Target: DUF2007 domain-containing protein from Actinomycetota (possibly a single domain of it).

Target sequence: MVVRIAIWSLFDSKTTRDELRESLADLDAPSAWLWNEGNERFGAVSFGGNQPEAFERARELIGRDPDAYEEFDAL

Starting antibody Fv, heavy and light chains each numbered sequentially: VH: EVKLVESGGGLVQPGGSRKLSCAASGFTFSYFGMAWVRQAPGKGPEWVAFISSKGNKKYYADTVTGRFTISRENAKNTLYLEMSSLRSEDTAMYYCARGTTASSAGKLLEYWGQGTSVTVSS VL: DVVMTQTPLSLPVSLGDQASISCRSSQSLLDSDGYNYLHWYLQKPGQSPKLLIYKASFRDSGVPDRFSGSGSGTDFTLKISRVEAEDLGVYFCSQSLEGPATFGGGTKLEIK

The predicted pose of the binder on its target:
């Protein structure tokens, strides 16, 4: 199983952390949301091999690609 | 490029009905909450209705509650506004608008269509 | 609902003039995150509103730097440093802090 992590800086975003959380709350795909103290960074974790729907939805809502992205194989 | 195209307006008698449509393209429609906003001649915009990305939450201005119904078909990238019991004060340009989030009526309305005109007159 | 009040209603200018438009809200738009949820739109004749400034001072993509927004809390200003013909239209302020979104009545920028 591939685990993917993406991080965005939101300091100049039209969208806030709380708005993103509300928007992503009804997502059916396996995902987890990460938040850095100070409301500046938003993270998404995707589980699965084909399509990280969580990342695509977050990227489209924020309006840009993530600042950091990593893929891991789960042990 | 985000594109919103309204249709279905026109002249209608008081007490009549009208169904507006908004065709969306250039973004993933099912990710975003959508709104209808109206603007009477010479006035500022007035929010009318909002629908969440899944369509399970709907919000209406007090001025239209019970008379208007917002709905969406995500498979067709289309937003609707069904209007009934129309009054002269409903005369306005009706805009389809997309917020920056999926679920809340109080959000920034980032993209607007060109509008469709509804005139309620005897 | 949050009431948005704009002044002036009409602002006649010559090309090249500076223009200044005021917006006041019935309650503070400053959130605990330190941002003001006040936005500016331009509606050109025969067109729908287009976003210019979001969160009081950030220019939307493609907006010329002659547009600037300022203010905090309940009092906000949009300035145009040198008015051009394409700036003609009605300017609206809007808030997104409290639902539902509400708009000012507009300021018409007209060329003398």
């Amino acid at each position: 199983m591939v685990v993917r992590i993406a991080i965005w800086s939101l300091f100049d975003s039209k969208t806030t952390r709380d708005e993103l959380r509300e928007s992503l709350a009804d997502l059916d795909a396996p995902s987890a949301w990460l938040w850095n103290e100070g409301n500046e960074r938003f993270g998404a974790v995707s589980f699965g091999g084909n399509q990280p729907e969580a990342f695509e939805r977050a990227r489209e809502l924020i309006g840009r690609d993530p600042d950091a992205y990593e893929e891991f194989d789960a042990l | 490029e985000v594109k919103l195209v309204e249709s279905g307006g026109g002249l209608v008698q008081p007490g009549g009905s009208r169904k507006l449509s908004c065709a969306a393209s250039g973004f993933t429609f099912s990710y975003f909450g959508m709104a209808w906003v109206r603007q009477a001649p010479g006035k500022g915009p007035e929010w009318v209705a909002f629908i969440s990305s899944k369509g399970n939450k709907k919000y209406y201005a007090d001025t239209v509650t019970g008379r208007f119904t917002i709905s969406r078909e995500n498979a067709k990238n289309t937003l609707y506004l069904e209007m009934s019991s129309l009054r002269s004060e409903d005369t306005a340009m009706y805009y389809c608008a997309r917020g920056t989030t999926a679920s809340s009526a109080g959000k920034l309305l980032e993209y607007w269509g060109q509008g469709t005109s509804v005139t309620v007159s005897s | 609902d949050v009431v948005m009040t704009q002044t002036p209603l009409s602002l006649p200018v010559s090309l090249g003039d500076q223009a200044s438009i005021s917006c006041r809200s019935s309650q503070s738009l400053l959130d605990s995150d330190g941002y003001n949820y006040l936005h500016w739109y331009l509606q050109k004749p025969g067109q729908s509103p287009k976003l210019l400034i979001y969160k009081a001072s950030f220019r939307d993509s493609g907006v010329p730097d002659r547009f600037s927004g300022s203010g905090s809390g309940t009092d906000f200003t949009l300035k145009i440093s040198r008015v051009e013909a394409e700036d003609l239209g009605v300017y609206f302020c809007s808030q997104s802090l409290e639902g539902p979104a509400t708009f000012g009545g507009g300021t018409k920028l007209e060329i003398k």

All structures and binding effects described here were computed rather than measured.

## Design 1: light 60

The predicted effect of light D60→W on binding was strongly negative. In the starting design, which served as the first baseline, this CDR-L2 aspartate formed a salt bridge with target K14. The variant could not be placed reliably on the target, but a bulky ring was probably a poor substitute for a small polar partner of that lysine. The edit was dropped.

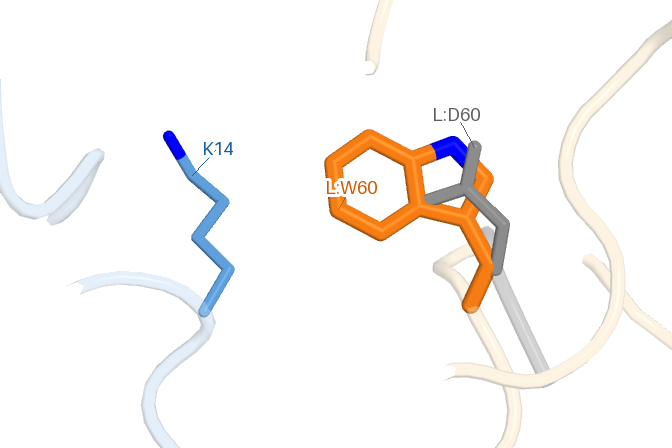
Light D60→W beside target K14, with the old side chain in gray, the new one in orange and the target in blue. These views use one predicted model apiece and draw its polar contacts as dashes; some don't hold up in repeat predictions, and the text doesn't count them.

## Design 2: heavy 27, 28 and 101

The takeaway for heavy F27→R, T28→L and T101→N was that predicted binding deteriorated sharply. Heavy T28 had hydrogen-bonded to target E60 through both backbone and side chain, heavy F27 had grazed the same glutamate, and heavy T101 had rested against target E19. Leucine lacks threonine's hydroxyl, which may have mattered, but no dependable structure emerged and no edit was isolated. The baseline stood.

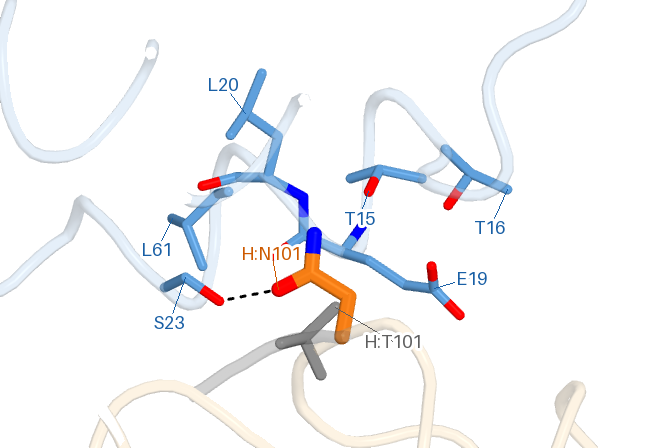
Heavy T101→N among target T15, T16, E19, L20, S23 and L61.

## Design 3: heavy 28 and 30, light 55

After heavy T28→Q, heavy S30→G and light K55→F, the binder was predicted to bind more loosely, and the edits were discarded. Besides altering the partner of target E60, they changed heavy S30, which had brushed target R57, and light K55, which had hydrogen-bonded to the backbone of target S13. The new contacts were uncertain, though a phenylalanine side chain cannot supply that bond.

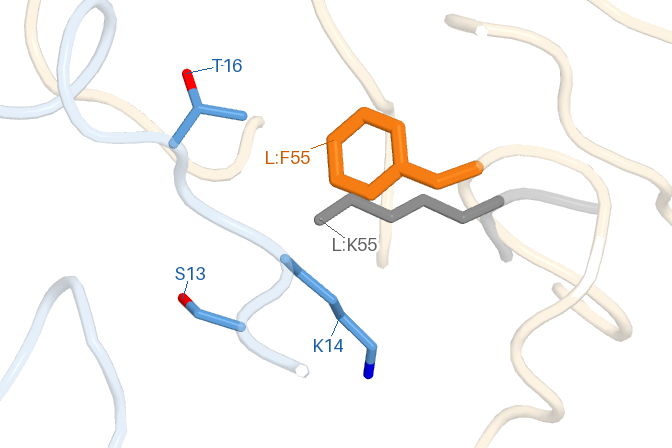
Light K55→F near target S13, K14 and T16.

## Design 4: heavy 28 and 101, light 33

Under heavy T28→N, heavy T101→K and light D33→L, the modelled interface became much weaker. Light D33 had only skimmed target T16, while the two threonines had engaged target E60 and E19. A lysine near target E19 looked complementary in charge, but there was no trustworthy pose to show a salt bridge or explain the loss. None of the edits was kept.

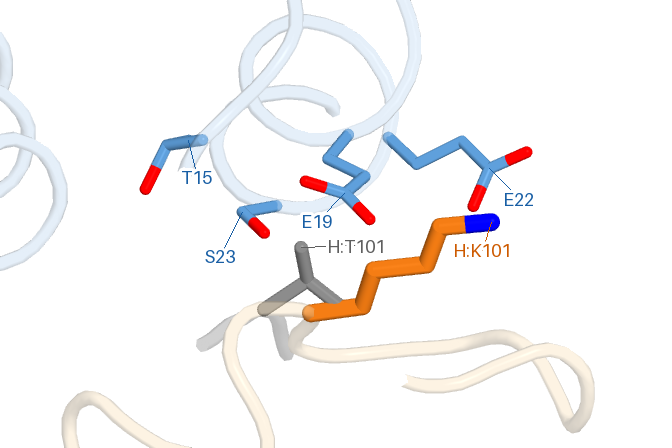
Heavy T101→K with target T15, E19, E22 and S23.

## Design 5: heavy 103 and 110, light 33

Heavy S103→H, heavy E110→Y and light D33→F had a negative effect on computed binding and were set aside. Heavy S103 had hydrogen-bonded to target E22, and heavy E110 had formed a salt bridge with target K14. Removing that charge was a plausible cost, although the binding geometry was unresolved and any of the new rings could have contributed.

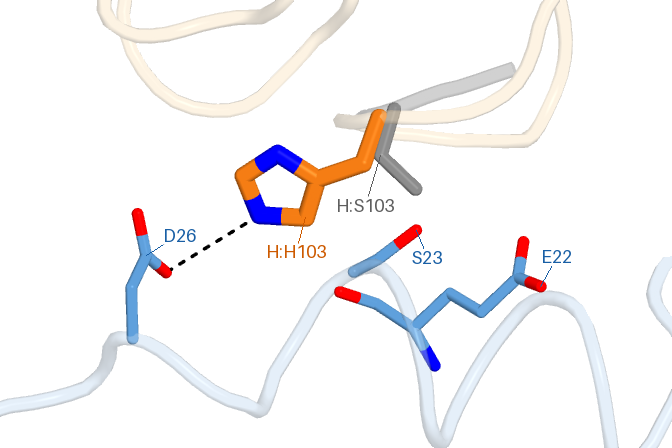
Heavy S103→H beside target E22, S23 and D26.

## Design 6: heavy 28, 101 and 107, light 58

With heavy T28→K, T101→R and K107→N plus light F58→N, predicted binding deteriorated, so the baseline stayed. Alongside the two threonines, this design gave up heavy K107's salt bridge to target E19 and the ring of light F58, which had lain against target D12. Whether the new basic side chains reached target E60 or E19 could not be established.

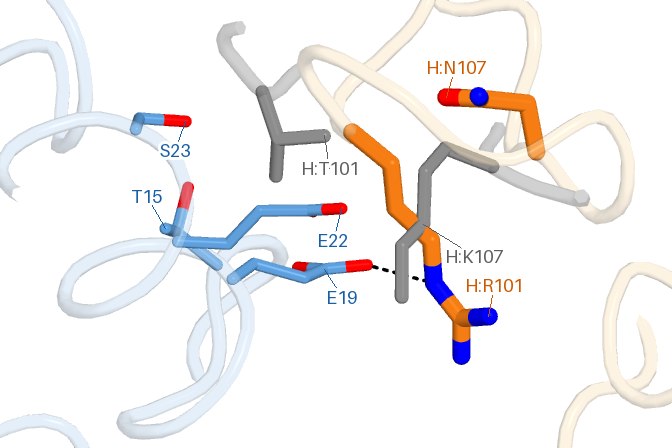
Heavy T101→R and K107→N around target T15, E19, E22 and S23.

## Design 7: heavy 32, 101 and 103

After heavy F32→M, T101→W and S103→D, the binder was expected to bind far more loosely, and nothing carried forward. Heavy F32 had sat against target E60 and L61. No reliable complex was obtained, but tryptophan may have crowded the surface around target E19, and aspartate may have been repelled by target E22.

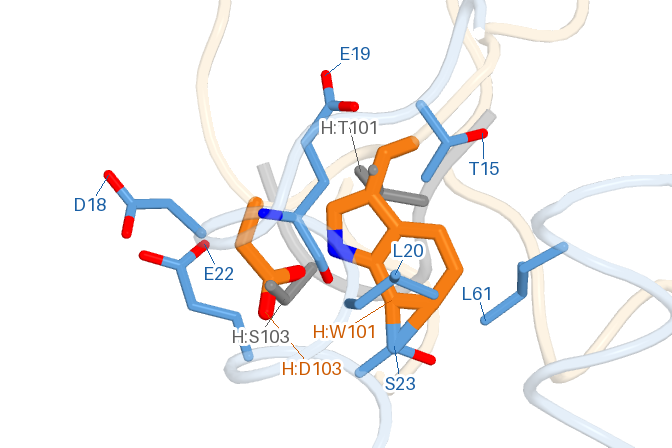
Heavy T101→W and S103→D near target residues including E19, E22, S23 and L61.

## Design 8: heavy 28 and 102, light 33

Under heavy T28→D, heavy A102→H and light D33→L, the predicted interface weakened greatly. Heavy A102 had fitted against target S23 and hydrogen-bonded to it through the backbone. Histidine may have been too large for that close approach, and the new aspartate may have repelled target E60, though no credible pose confirmed either idea. The baseline was unchanged.

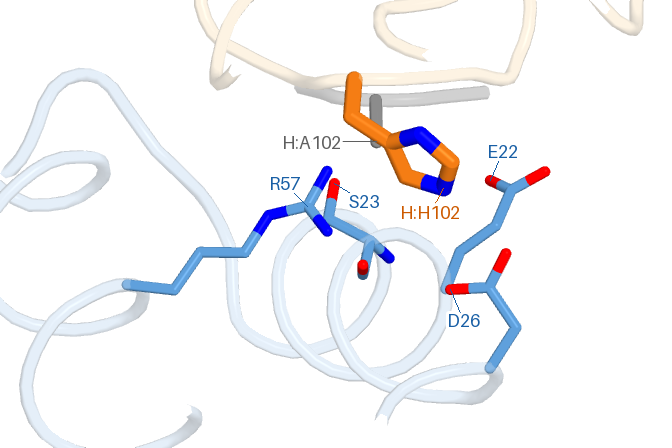
Heavy A102→H with target E22, S23, D26 and R57.

## Design 9: light 35

The effect of light Y35→R on predicted binding was positive. The CDR-L1 tyrosine had hydrogen-bonded to the backbone of target F11. Arginine preserved that bond, leaned against the same residue and added a salt bridge with target E40. A long, positive side chain apparently satisfied both the backbone and the nearby acid. This design became the baseline.

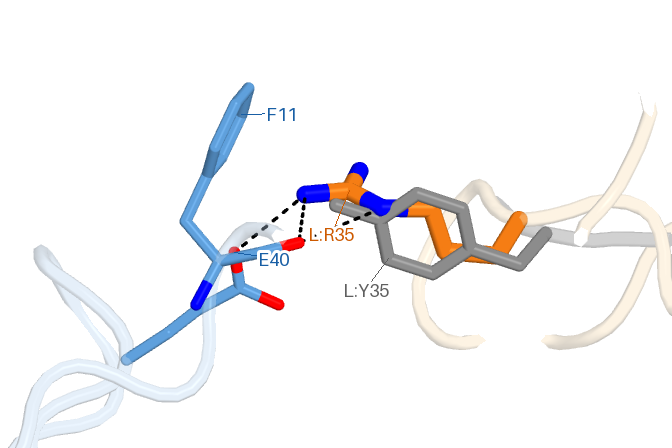
Light Y35→R beside target F11 and E40.

## Design 10: heavy 32, 103 and 104

The takeaway for heavy F32→I, S103→T and S104→Y was a steep decline in computed binding, and they were dropped. In the current baseline, both serines made only marginal contact with target E22. Losing the heavy F32 ring from target E60 and L61 was one possible cause and the tyrosine's bulk another, but the variant's placement was too uncertain to decide.

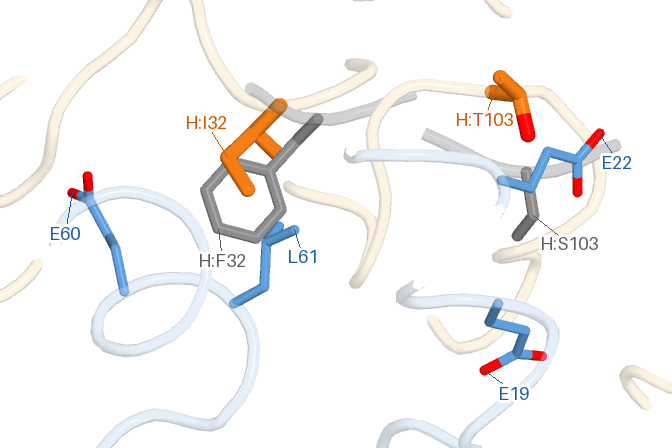
Heavy S103→T and F32→I with target E19, E22, E60 and L61.

## Design 11: heavy 101 and 103, light 37

After heavy T101→G, heavy S103→K and light Y37→G, the binder was predicted to bind more tightly, and this became the baseline. Heavy K103 settled against target E22, a suitable neighbour for a positive side chain. Both glycines gave up contact: heavy G101 only brushed target E19, S23 and L61, and light G37 lost the tyrosine's contact with target T16.

Elsewhere, heavy T100 gained a hydrogen bond to target E19, and light D33 a salt bridge with target R17. Trimming side chains may have let neighbouring residues engage, although no single edit could be credited.

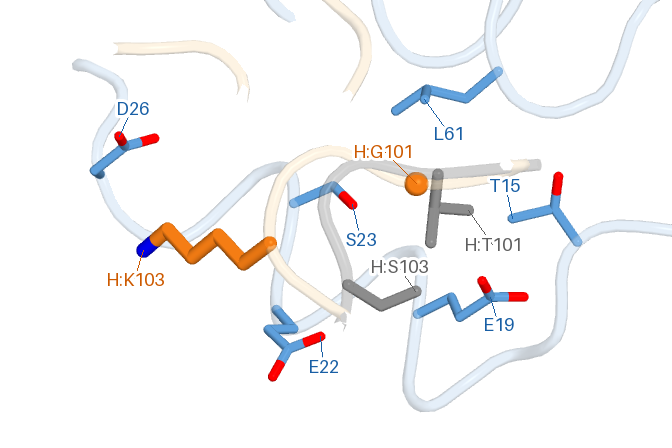
Heavy T101→G and S103→K among target T15, E19, E22, S23, D26 and L61.

## Design 12: light 35

Under light R35→K, the modelled interface became neither clearly stronger nor weaker. Lysine reproduced arginine's contacts with target F11 and its salt bridge with target E40, while heavy T100 picked up contact with target K14. Reach and positive charge therefore seemed to matter more than arginine's particular shape. The baseline kept arginine.

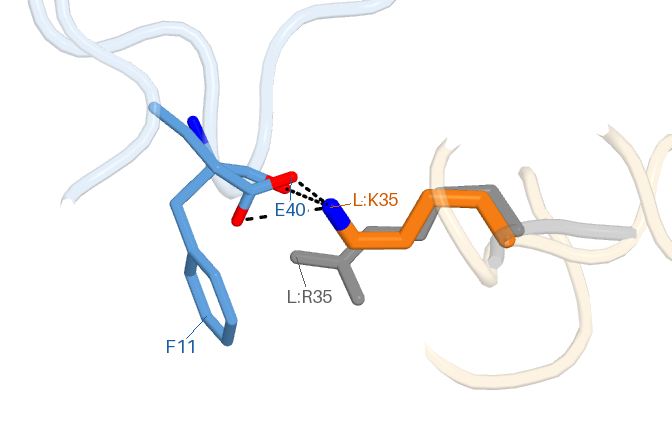
Light R35→K next to target F11 and E40.

## Design 13: heavy 102 and 107, light 32 and 35

Together, heavy A102→G and K107→S with light S32→R and R35→K had a positive effect on predicted binding. Light R32 turned a glancing contact with target D18 into a salt bridge, despite lying near the like charge of target R17. Heavy G102 and light K35 retained their polar bonds but lost their snug fit against target S23 and F11, respectively. Heavy 107 scarcely reached target E19 before or after.

Light D33 also came to rest against target R17, and the backbone of target T15 exchanged a hydrogen bond from heavy T100 for one from light K55. The new salt bridge plausibly helped, but was not tested alone. All four edits entered the baseline.

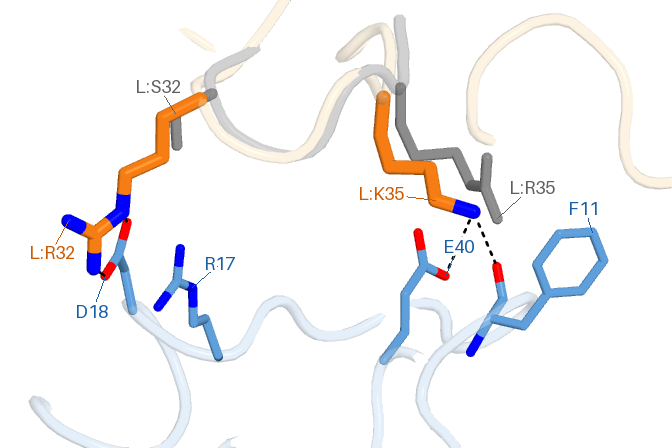
Light R35→K and S32→R with target F11, R17, D18 and E40.

## Design 14: light 60

For light D60→N, the takeaway was that predicted binding held about steady, so the aspartate stayed. Its salt bridge with target K14 became a hydrogen bond in the variant. The backbone bond to target T15 also reverted from light K55 to heavy T100, and light R32 approached the like charge of target R21. Compared with tryptophan in design 1, this suggested that light 60 needed a small polar group more than a charge.

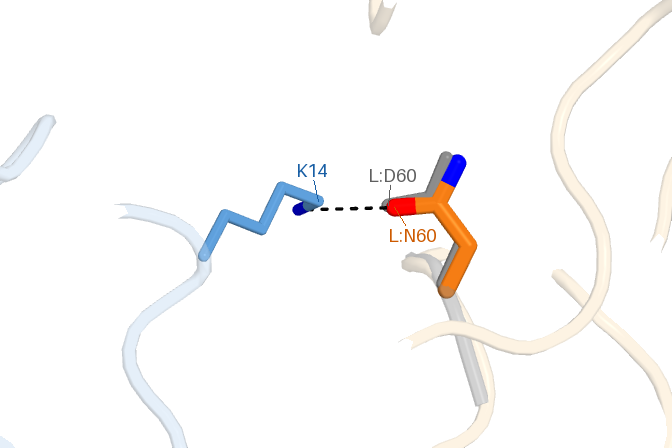
Light D60→N beside target K14.

## Design 15: heavy 32, light 32 and 35

After heavy F32→I, light R32→V and light K35→D, the binder was predicted to bind far more loosely, and the edits were rejected. Heavy I32 still met target L61 but no longer E60, which also lost a hydrogen bond from heavy T28. Light V32 forfeited the salt bridge to target D18. Light D35 lost the bond to target F11 and faced target E40 with a like charge. That reversal probably hurt, though its share of the loss was unknown.

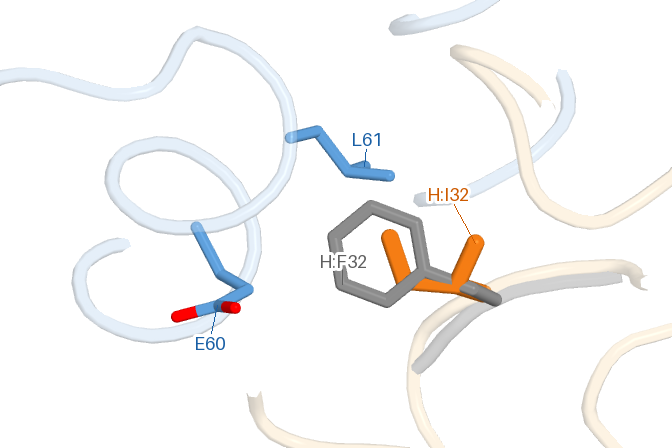
Heavy F32→I near target E60 and L61.

## Design 16: heavy 28, 101 and 104, light 60

Under heavy T28→H, G101→R and S104→N plus light D60→Y, the computed interface became much weaker, leaving the baseline in place. Heavy G101 had hydrogen-bonded through its backbone to target E19, and arginine may not have fitted there. Rings also replaced the small partners of target E60 and K14, while heavy S104 had hardly touched target E22. The variant had no convincing pose of its own to separate these effects.

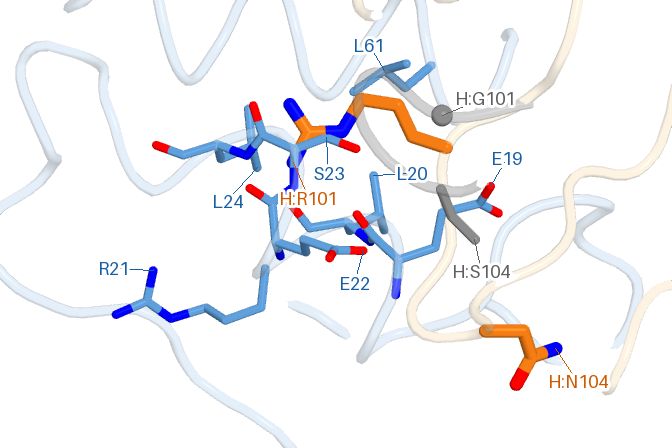
Heavy G101→R and S104→N laid onto the baseline's pose, near target E19 through L24 and L61.

## Design 17: heavy 32, 100 and 108, light 55

The predicted effect of heavy F32→I, T100→R and L108→W with light K55→T was strongly negative, and none was retained. Heavy T100 had hydrogen-bonded to target E19. Heavy L108 and light K55 had pressed against target K14, with light K55 also bonding to the backbone of target S13 and T15. The new arrangement was undetermined, but disturbing this cluster along with the heavy F32 ring may have cost too much.

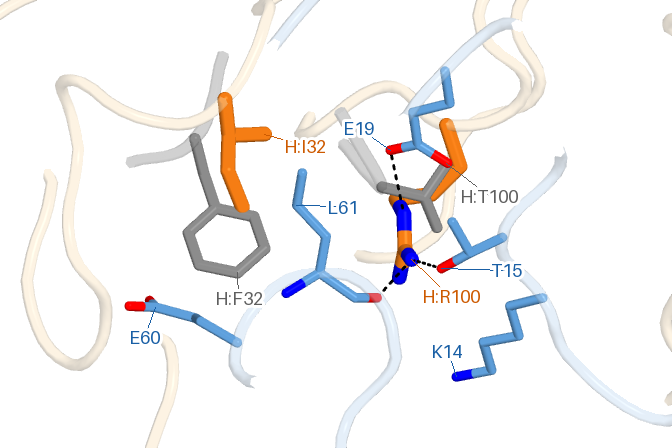
Heavy T100→R and F32→I with target K14, T15, E19, E60 and L61.

## What the predictions favored

Design 13 was the best overall, predicted to bind far better than the start, with moderate confidence in its interface. It carried heavy T101→G, A102→G, S103→K and K107→S, and light S32→R, Y35→K and Y37→G.

Final sequence: VH: EVKLVESGGGLVQPGGSRKLSCAASGFTFSYFGMAWVRQAPGKGPEWVAFISSKGNKKYYADTVTGRFTISRENAKNTLYLEMSSLRSEDTAMYYCARGTGGKSAGSLLEYWGQGTSVTVSS VL: DVVMTQTPLSLPVSLGDQASISCRSSQSLLDRDGKNGLHWYLQKPGQSPKLLIYKASFRDSGVPDRFSGSGSGTDFTLKISRVEAEDLGVYFCSQSLEGPATFGGGTKLEIK

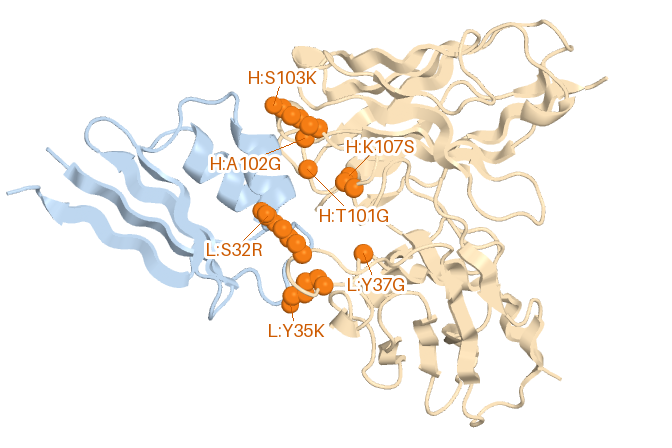
The final complex, with the target in pale blue, the binder in pale orange and side chains that differ from the start as orange spheres.

The predictions favored long, positive side chains facing particular target acids. The clearest case was arginine or lysine at light 35, reaching target E40 and the F11 backbone. Light R32 paired with target D18, and heavy K103 lay along target E22 and joined heavy K54 in pairing with target D26, though both edits came in combinations. Basic target residues had acidic partners: light D33 for R17, and heavy E110 and light D60 for K14. Asparagine served about equally at light 60.

The best model also kept heavy T28's hydroxyl and the heavy Y31 and F32 rings around target E60, with heavy L108 and light Y54, K55 and F58 lining target F11 through T15. Near target E19 and S23, it favored heavy T100 followed by glycines that bonded through their backbones.

The predictions argued most directly against a bulky ring at light 60. On the weaker evidence of combined edits, they also discouraged an acid at light 35, larger side chains at heavy 101 or 102, even positive ones at 101, and replacing heavy T28, heavy F32 or light K55.